Designing an antibody Fv against BolA

The starting antibody Fv covered a helix of the bacterial DNA-binding transcriptional regulator BolA, together with the loop leading into that helix and the neighbouring strands. All structures and outcomes described here were computed by a structure prediction model, and none was tested by experiment.

Target sequence: MTTTTTRKDSIQSKLLHALAPVHLDVENESRMHSVPVGSETHFKVLVVSEAFRGLSPVERHRRVNEILREEFRAGLHALTIRAMTPDEWERQGGAGFQSPACLGGSKADPGAKSG

Starting binder: VH: EVQLVESGGGLVQPGGSLRLSCAASGFTYDDSEMHWVRQAPGKGLEWVASIDLYSGKTYYADSVKGRFTISADTSKNTAYLQMNSLRAEDTAVYYCARTPVPEWGGPEIYYWGQGTLVTVSS VL: DIQMTQSPSSLSASVGDRVTITCRASQSIFSYLAWYQQKPGKAPKLLIYSASTLQSGVPSRFSGSRSGTDFTLTISSLQPEDFATYYCQQYLSNKWTFGEGTKVEIK

The predicted pose of the binder on its target:
Amino acid sequence: MTTTTTRKDSIQSKLLHALAPVHLDVENESRMHSVPVGSETHFKVLVVSEAFRGLSPVERHRRVNEILREEFRAGLHALTIRAMTPDEWERQGGAGFQSPACLGGSKADPGAKSG
Amino acid sequence: EVQLVESGGGLVQPGGSLRLSCAASGFTYDDSEMHWVRQAPGKGLEWVASIDLYSGKTYYADSVKGRFTISADTSKNTAYLQMNSLRAEDTAVYYCARTPVPEWGGPEIYYWGQGTLVTVSS
Amino acid sequence: DIQMTQSPSSLSASVGDRVTITCRASQSIFSYLAWYQQKPGKAPKLLIYSASTLQSGVPSRFSGSRSGTDFTLTISSLQPEDFATYYCQQYLSNKWTFGEGTKVEIK
């Protein structure tokens, strides 16, 4: 039996093992950068873990990048990170994309959808 | 909008002291890293000191360790650099700056002040 | 400590030229690399952070890239306002280090 491991799978596996997160989203964002299908250069990560307690946002960002060191050596180009503790995540409604500064942020109104 | 304003520079004799301030507005100091960076006349940028405002940990360049102390007062949204035993080679424009860290879905914040001049001369 | 080796130290170019400036880190810094532009008498201005992410308000002719520990700032078509000194900077640790700078001069 042979399995093919994608970078997404490798990122998920490494974050699961290192941080034991209660919530983890990993999205390949390479398609949003006008690159060929199958590119694995840009990822977005939402990770919720008790392991972030006592760490500043900068320290959390560094921790995630350090866990993914081998991915950066292997071609990971860009990583967008949101790293929270479980109670921080629950205070933000558990949805992931909203912050107090961006709560009016659904104001990126798609405009009138013409029929 | 995030704004950083340095103050406290001036002329001082060797061996003297100055205290620089970096007043911030437009963000909460309690989860940032703040840095002091200096630039001697005609020279490049040199990092001086850092403070992690969340944990209170501090870091210093070897050239200033033991003479300079970085601190912060989060109630005043202000970071400080206490400079003691000043030397001629400390003459520089001193900038305060914040670590650029992208946040998913959050606004990007510009993090350098305009600088304050410290001149150490007899 | 992490050393940042920046090259060239200066270059001369004409308006419209493609300009490339490089930095090499002495060890892995992932994408914790920023590029700054500085004009005489002014504070440094952030152009690029995370190695390749363009700061808001920076013209799209600026771009950054990473290959391992080698980082590149590219100006695709040099404009008159781009004559300045450029610095790279690592921020992997709280102990920042800067490249020595590259002065871009009009030819």

Residues are numbered sequentially along each chain, not by an antibody scheme. Each design was made from the parent sequence, meaning the best one found up to that point.

1. Under light-chain F30→S, predicted binding to the target was far worse. In CDR-L1, the phenylalanine had rested against the target's helical residues N65, R69 and F72. The variant could not be placed reliably, so its contacts were unknown, but a small, polar serine probably could not replace the broad nonpolar face of the ring.

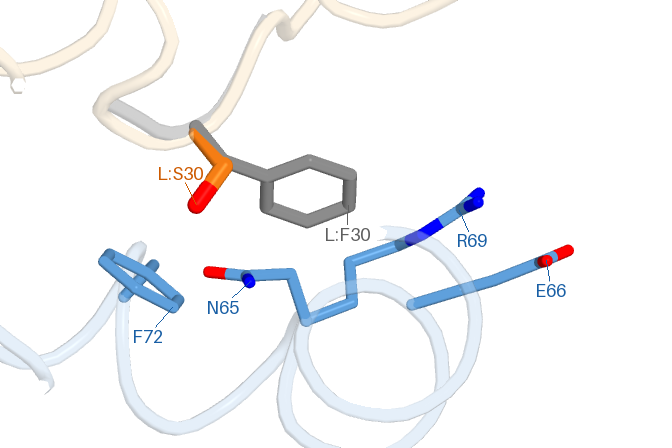
Light-chain F30→S is overlaid on the parent pose, with the old side chain gray, the new one orange and target N65, E66, R69 and F72 blue. Only one of the repeated predictions is pictured each time, with dashes for its possible hydrogen bonds; some don't hold up in repeat predictions, and the text doesn't count them.

2. Introduced together, heavy-chain D52→N, Y54→E and G106→K and light-chain Y32→R compromised the predicted affinity. Heavy-chain D52 had sat near the like charge of target E59, Y54 had covered the target loop from G54 to S56, and G106 had lacked a steady partner. Light-chain Y32 had packed against and hydrogen-bonded to target H61, R62 and N65. No dependable pose emerged. Losing both tyrosines may have outweighed any relief of charge repulsion.

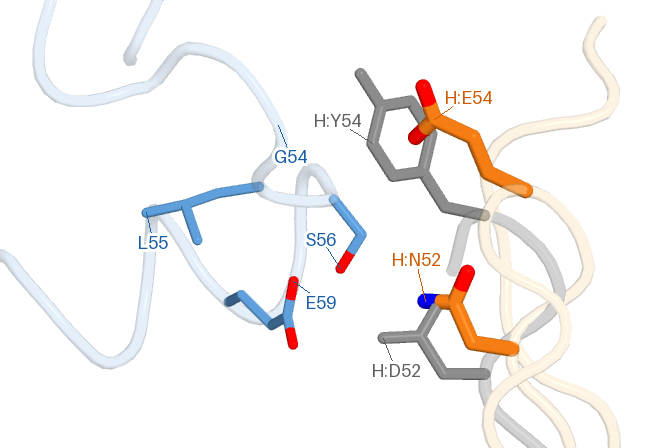
Heavy-chain Y54→E and D52→N are overlaid on the parent pose beside target G54, L55, S56 and E59.

3. With heavy-chain Y54→R alone, modelled binding suffered greatly. This CDR-H2 tyrosine had lain against target G54, L55 and S56, whereas the arginine variant had no clear placement. A flat ring can settle against the backbone exposed at a glycine, and a flexible, charged side chain was probably a poor substitute.

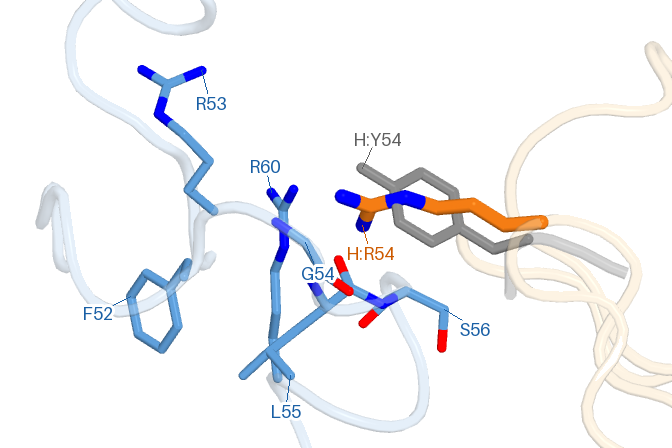
Heavy-chain Y54→R is overlaid on the parent pose near target F52 through S56 and R60.

4. Judged against the parent sequence, the heavy-chain V101→P variant had a looser predicted hold on the target. The valine, in CDR-H3, had made a hydrophobic contact with target V58. Where the proline lay was uncertain; it may have spoiled that fit or restricted the loop's backbone.

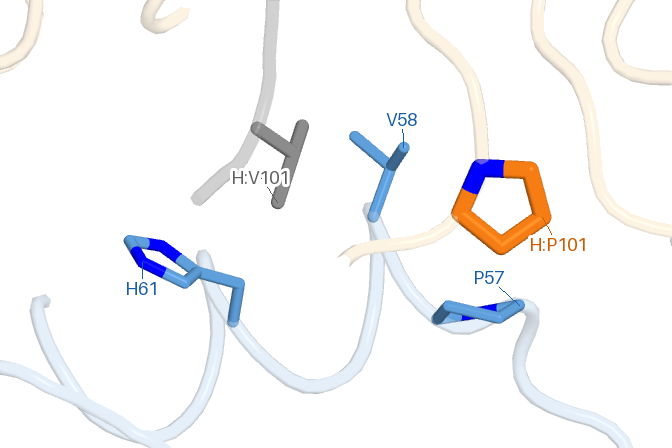
Heavy-chain V101→P is overlaid on the parent pose beside target P57, V58 and H61.

5. Under heavy-chain D52→S and Y54→I, computed binding was far worse. Serine removed the negative charge near target E59, while isoleucine replaced the ring that had covered target G54 to S56. The complex could not be modelled with confidence. Although the changes were not separated, the result suggested that hydrophobicity alone might not satisfy this loop.

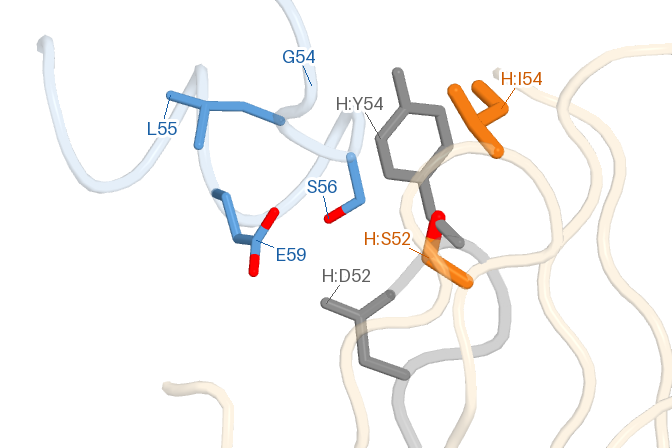
Heavy-chain Y54→I and D52→S are shown with target G54, L55, S56 and E59.

6. Introduced into the binder, heavy-chain Y54→V and light-chain L92→I severely compromised the expected affinity. The leucine, in CDR-L3, had hydrogen-bonded to target R62 through its backbone, as isoleucine could in principle also do. Removing the tyrosine from the target loop was therefore the likelier cause, though no reliable pose was available to support this.

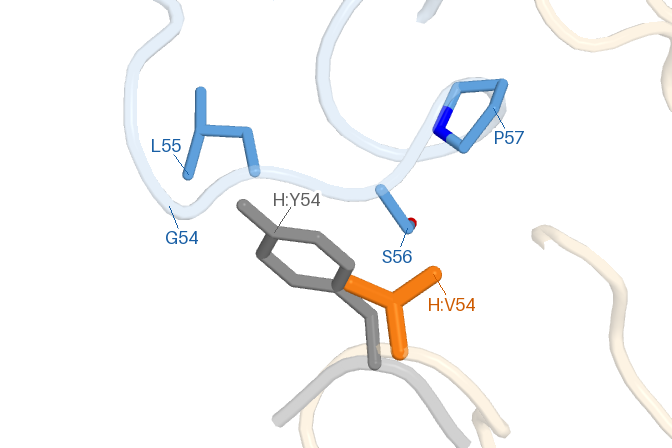
Heavy-chain Y54→V is shown with target G54, L55, S56 and P57.

7. In the case of heavy-chain G106→Q and E108→I with light-chain Y32→F and W96→Y, predicted binding improved. At positions that had lacked steady contacts, heavy-chain Q106 now hydrogen-bonded to the backbone of target L79, and light-chain Y96 to target R62. Heavy-chain I108, like the glutamate before it, had no consistent partner. Light-chain F32 gave up the tyrosine's hydrogen bonds and lay against target N65 and F72.

The pose shifted, bringing heavy-chain P102 onto target P57 and heavy-chain P107 onto target V58, while light-chain F30 exchanged target N65 for R73. The new hydrogen bonds and packing plausibly repaid what was lost, but no single change could be credited. This design became the parent sequence.

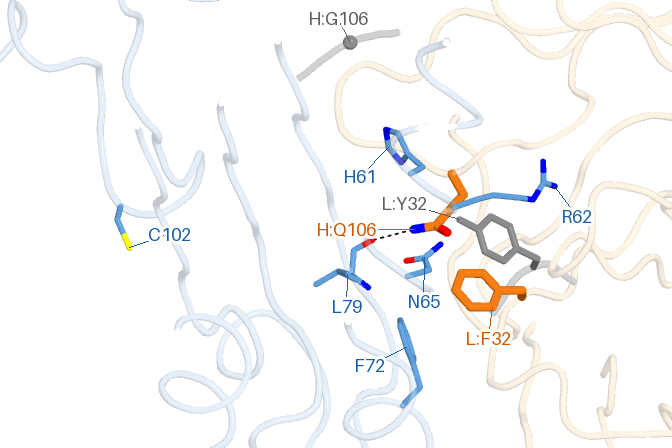
Light-chain Y32→F and heavy-chain G106→Q are shown with target H61, R62, N65, F72 and L79.

8. Compared with the new parent sequence, the variant carrying heavy-chain S32→D, D52→H and G105→Q and light-chain L92→D was predicted to hold the target more loosely. It adopted a different pose. Heavy-chain D32 lost the serine's faint contact with target V58, and heavy-chain H52 leaned on target S56 and P57 where aspartate had hydrogen-bonded to S56. Heavy-chain Q105 only grazed target H61 and I81, losing the glycine's backbone bond to H61. Light-chain D92 kept the backbone bond to target R62. The lost hydrogen bonds may have contributed to the decline.

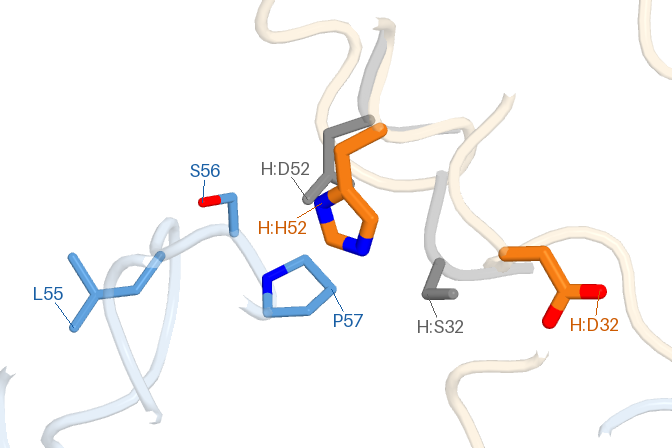
Heavy-chain D52→H and S32→D are shown near target L55, S56 and P57, with the parent overlaid on the new pose.

9. Under heavy-chain D52→Q, Y59→N and E103→R and light-chain S50→Y, modelled binding was far worse. In the parent, heavy-chain D52 had bonded to target S56, heavy-chain Y59 had brushed target E59, and the light-chain S50 backbone had bonded to target H77. Heavy-chain E103 had formed a salt bridge with target R82. The variant's pose was unresolved, but turning that attraction into a repulsion between arginines was a plausible part of the cost.

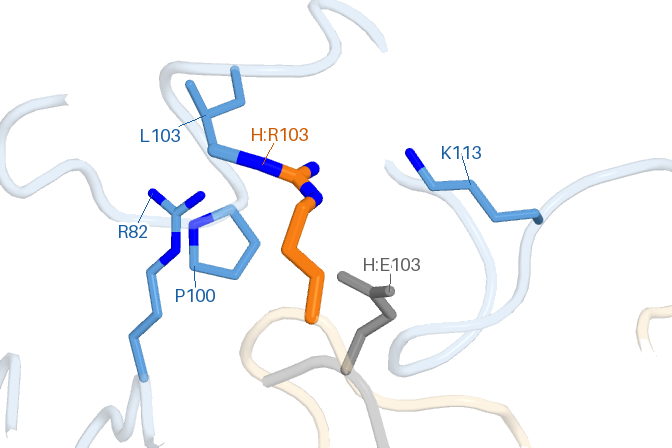
Heavy-chain E103→R is shown with target R82, P100, L103 and K113.

10. Introduced alone, heavy-chain P100→S improved the predicted affinity. The proline in CDR-H3 had made no lasting contact, whereas serine lay against P110 in the target's C-terminal tail. Heavy-chain P102 meanwhile lost its packing against target P57. Freeing the backbone from the proline ring may have helped the loop meet the tail, and the change was carried forward.

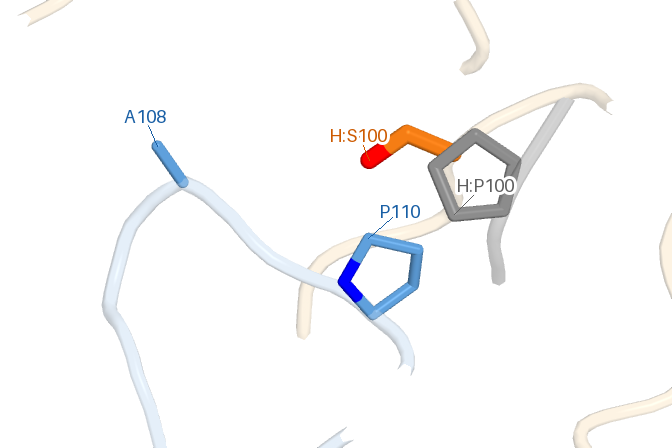
Heavy-chain P100→S is shown near target A108 and P110, with the parent overlaid on the new pose.

11. With heavy-chain K57→N and S100→V and light-chain F30→Y and N94→S, computed binding suffered. Heavy-chain N57 made a hydrogen bond to target E59 in place of the lysine's salt bridge, and heavy-chain V100 lost the contact with target P110. Light-chain Y30 kept target F72 and R73 but not R69, while light-chain S94 packed more fully against target R62. As the pose shifted, heavy-chain D52 pressed against the like-charged target E59, and the backbones of light-chain S50 and S93 lost their bonds to target H77 and R62, respectively. The cost was probably shared among several sites.

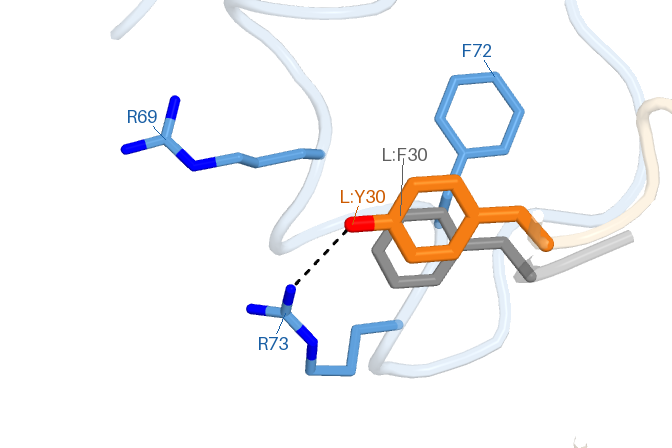
Light-chain F30→Y is shown with target R69, F72 and R73.

12. Judged against the parent sequence, the variant with heavy-chain P102→N and Y111→H had a far looser predicted hold. The proline had lightly touched target K107 and P110, and the tyrosine had both packed against and hydrogen-bonded to target D109. Neither replacement kept a steady contact. In the shifted pose, heavy-chain E103 also parted from target R82, and heavy-chain W104 from target L46, suggesting that residues facing the tail helped position the rest of CDR-H3.

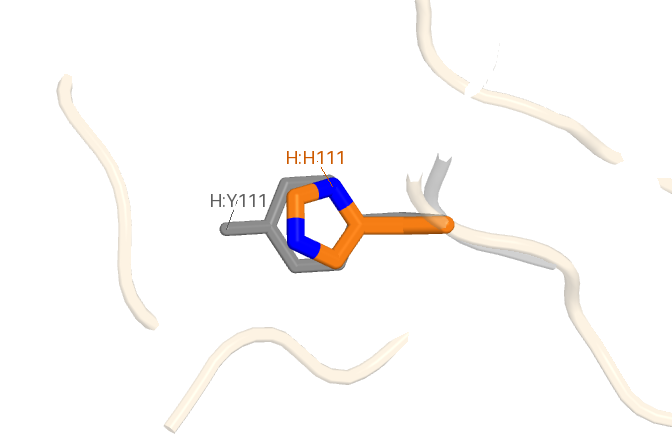
Heavy-chain Y111→H is shown with the parent overlaid on the new pose and no target residue near enough to draw.

13. Under heavy-chain W104→G and light-chain S93→G, predicted binding was worse. The tryptophan had spread across target strand residues K44 to L46 and T80 to R82, as well as loop residue F97; glycine merely skimmed target T80 and P100. Light-chain G93 retained the backbone bond to target R62, so the missing indole was the more probable cause. The pose shifted and heavy-chain Q106 gained a hydrogen bond to target N65, perhaps softening the loss.

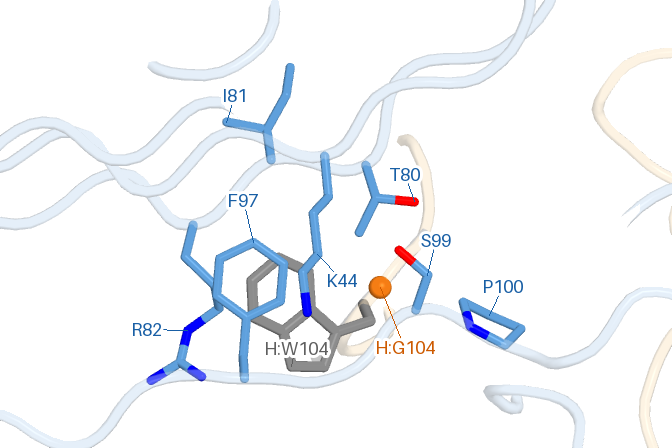
Heavy-chain W104→G is shown with target K44, T80, I81, R82, F97, S99 and P100.

14. Introduced together, heavy-chain P107→K and light-chain Q55→R greatly compromised the modelled affinity. The proline had fitted against target V58 and H61, while the glutamine had only just reached target A108. No trustworthy pose was obtained. Lysine may have been unsuitable because it replaced a compact, rigid contact with a positive charge near target R62, though it was not tested alone.

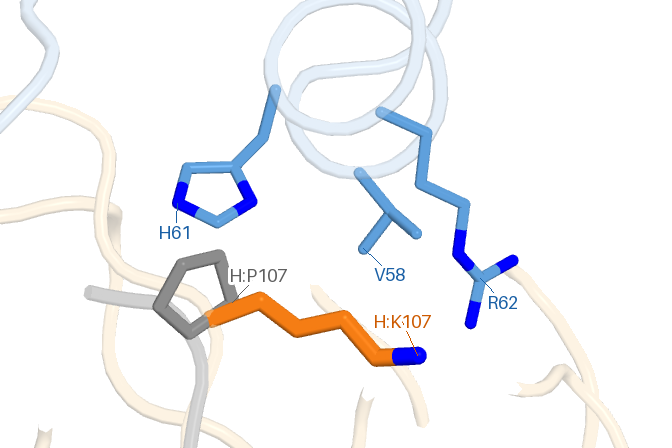
Heavy-chain P107→K is shown with target V58, H61 and R62.

15. In the case of heavy-chain Y29→F and light-chain S52→N, predicted binding improved. Heavy-chain position 29, in CDR-H1, had no regular target contact before or after. Light-chain position 52, in CDR-L2, hydrogen-bonded to target H77 with either side chain. Elsewhere, heavy-chain T99 gained packing against target V58, but the contacts at the changed positions did not explain the improvement. Both changes entered the parent sequence.

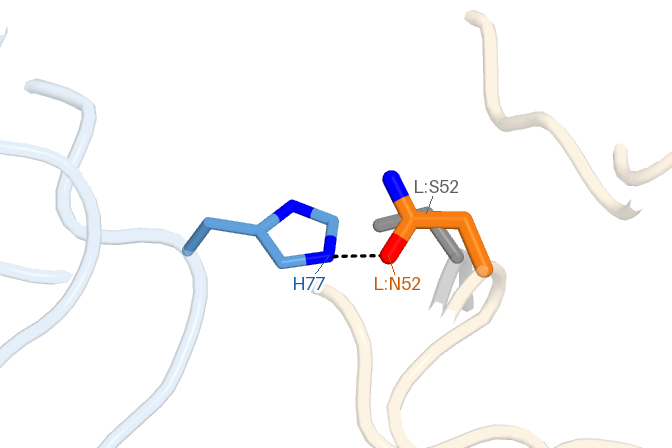
Light-chain S52→N is shown with target H77.

16. Set against that parent sequence, the variant with heavy-chain Y54→H and light-chain F30→P, Y49→N and Y96→H had a far looser computed hold. Heavy-chain H54 kept target L55 and S56 but lost G54, and light-chain P30 kept only target F72. In the framework, light-chain N49 lost the tyrosine's packing against target P110 and its bond to the G111 backbone. Light-chain H96 scarcely reached target R62, to which the tyrosine had bonded.

Heavy-chain Q106 gained a bond to target N65, but heavy-chain E103 and W104 lost packing against target R82 and L46, respectively, and light-chain S31 lost its bond to target H77. Shrinking several aromatic side chains at once probably left too much of the surface poorly covered.

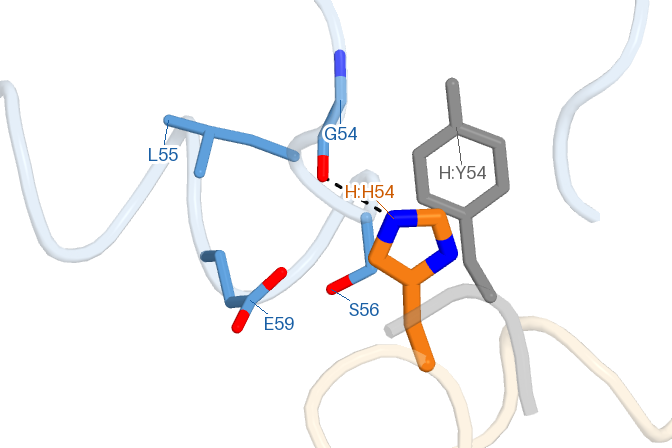
Heavy-chain Y54→H is shown with target G54, L55, S56 and E59.

The best sequence overall was design 15, which carried heavy-chain Y29→F, P100→S, G106→Q and E108→I and light-chain Y32→F, S52→N and W96→Y. It was predicted to bind far better than the starting binder, and its interface was modelled with moderate confidence.

Final binder: VH: EVQLVESGGGLVQPGGSLRLSCAASGFTFDDSEMHWVRQAPGKGLEWVASIDLYSGKTYYADSVKGRFTISADTSKNTAYLQMNSLRAEDTAVYYCARTSVPEWGQPIIYYWGQGTLVTVSS VL: DIQMTQSPSSLSASVGDRVTITCRASQSIFSFLAWYQQKPGKAPKLLIYSANTLQSGVPSRFSGSRSGTDFTLTISSLQPEDFATYYCQQYLSNKYTFGEGTKVEIK

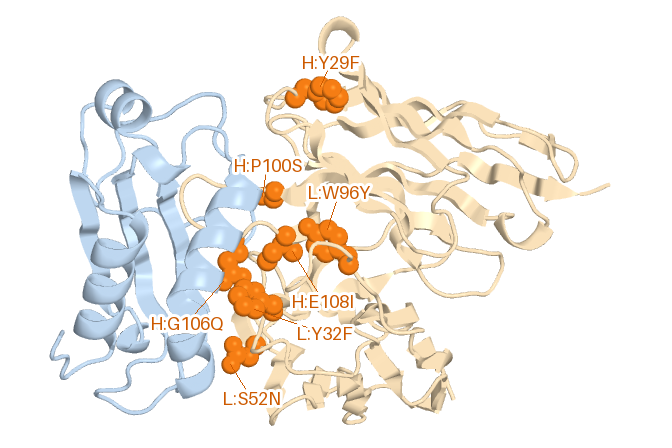
The whole final complex is shown with the target pale blue, the binder pale orange and the side chains that differ from the start as orange spheres.

Taken together, the predictions favored aromatic rings at both ends of the target helix: heavy-chain Y54 against target G54 to S56, and light-chain F30 against target R69, F72 and R73. Single changes supported both, and also favored serine over proline at heavy-chain position 100 and valine over proline at 101.

The other preferences rested on combined changes and were less certain. Along the helix, the predictions favored compact heavy-chain P107 against target V58 and H61, positive heavy-chain K57 opposite target E59, and hydrogen-bonding light-chain Y96 at target R62, which also paired with heavy-chain E33 and the CDR-L3 backbone. On the strands, they favored bulky heavy-chain W104, acidic E103 opposite target R82, and the amide of Q106 at the target L79 backbone. Small polar light-chain residues at 31, 50 and 52 met target H77, while heavy-chain Y111 and light-chain Y49 supplied both packing and hydrogen bonds to the tail. Designs fared worse in the predictions when they shrank the contacting rings at these positions, broke the salt bridges, or placed positive charge near target R62 or R82.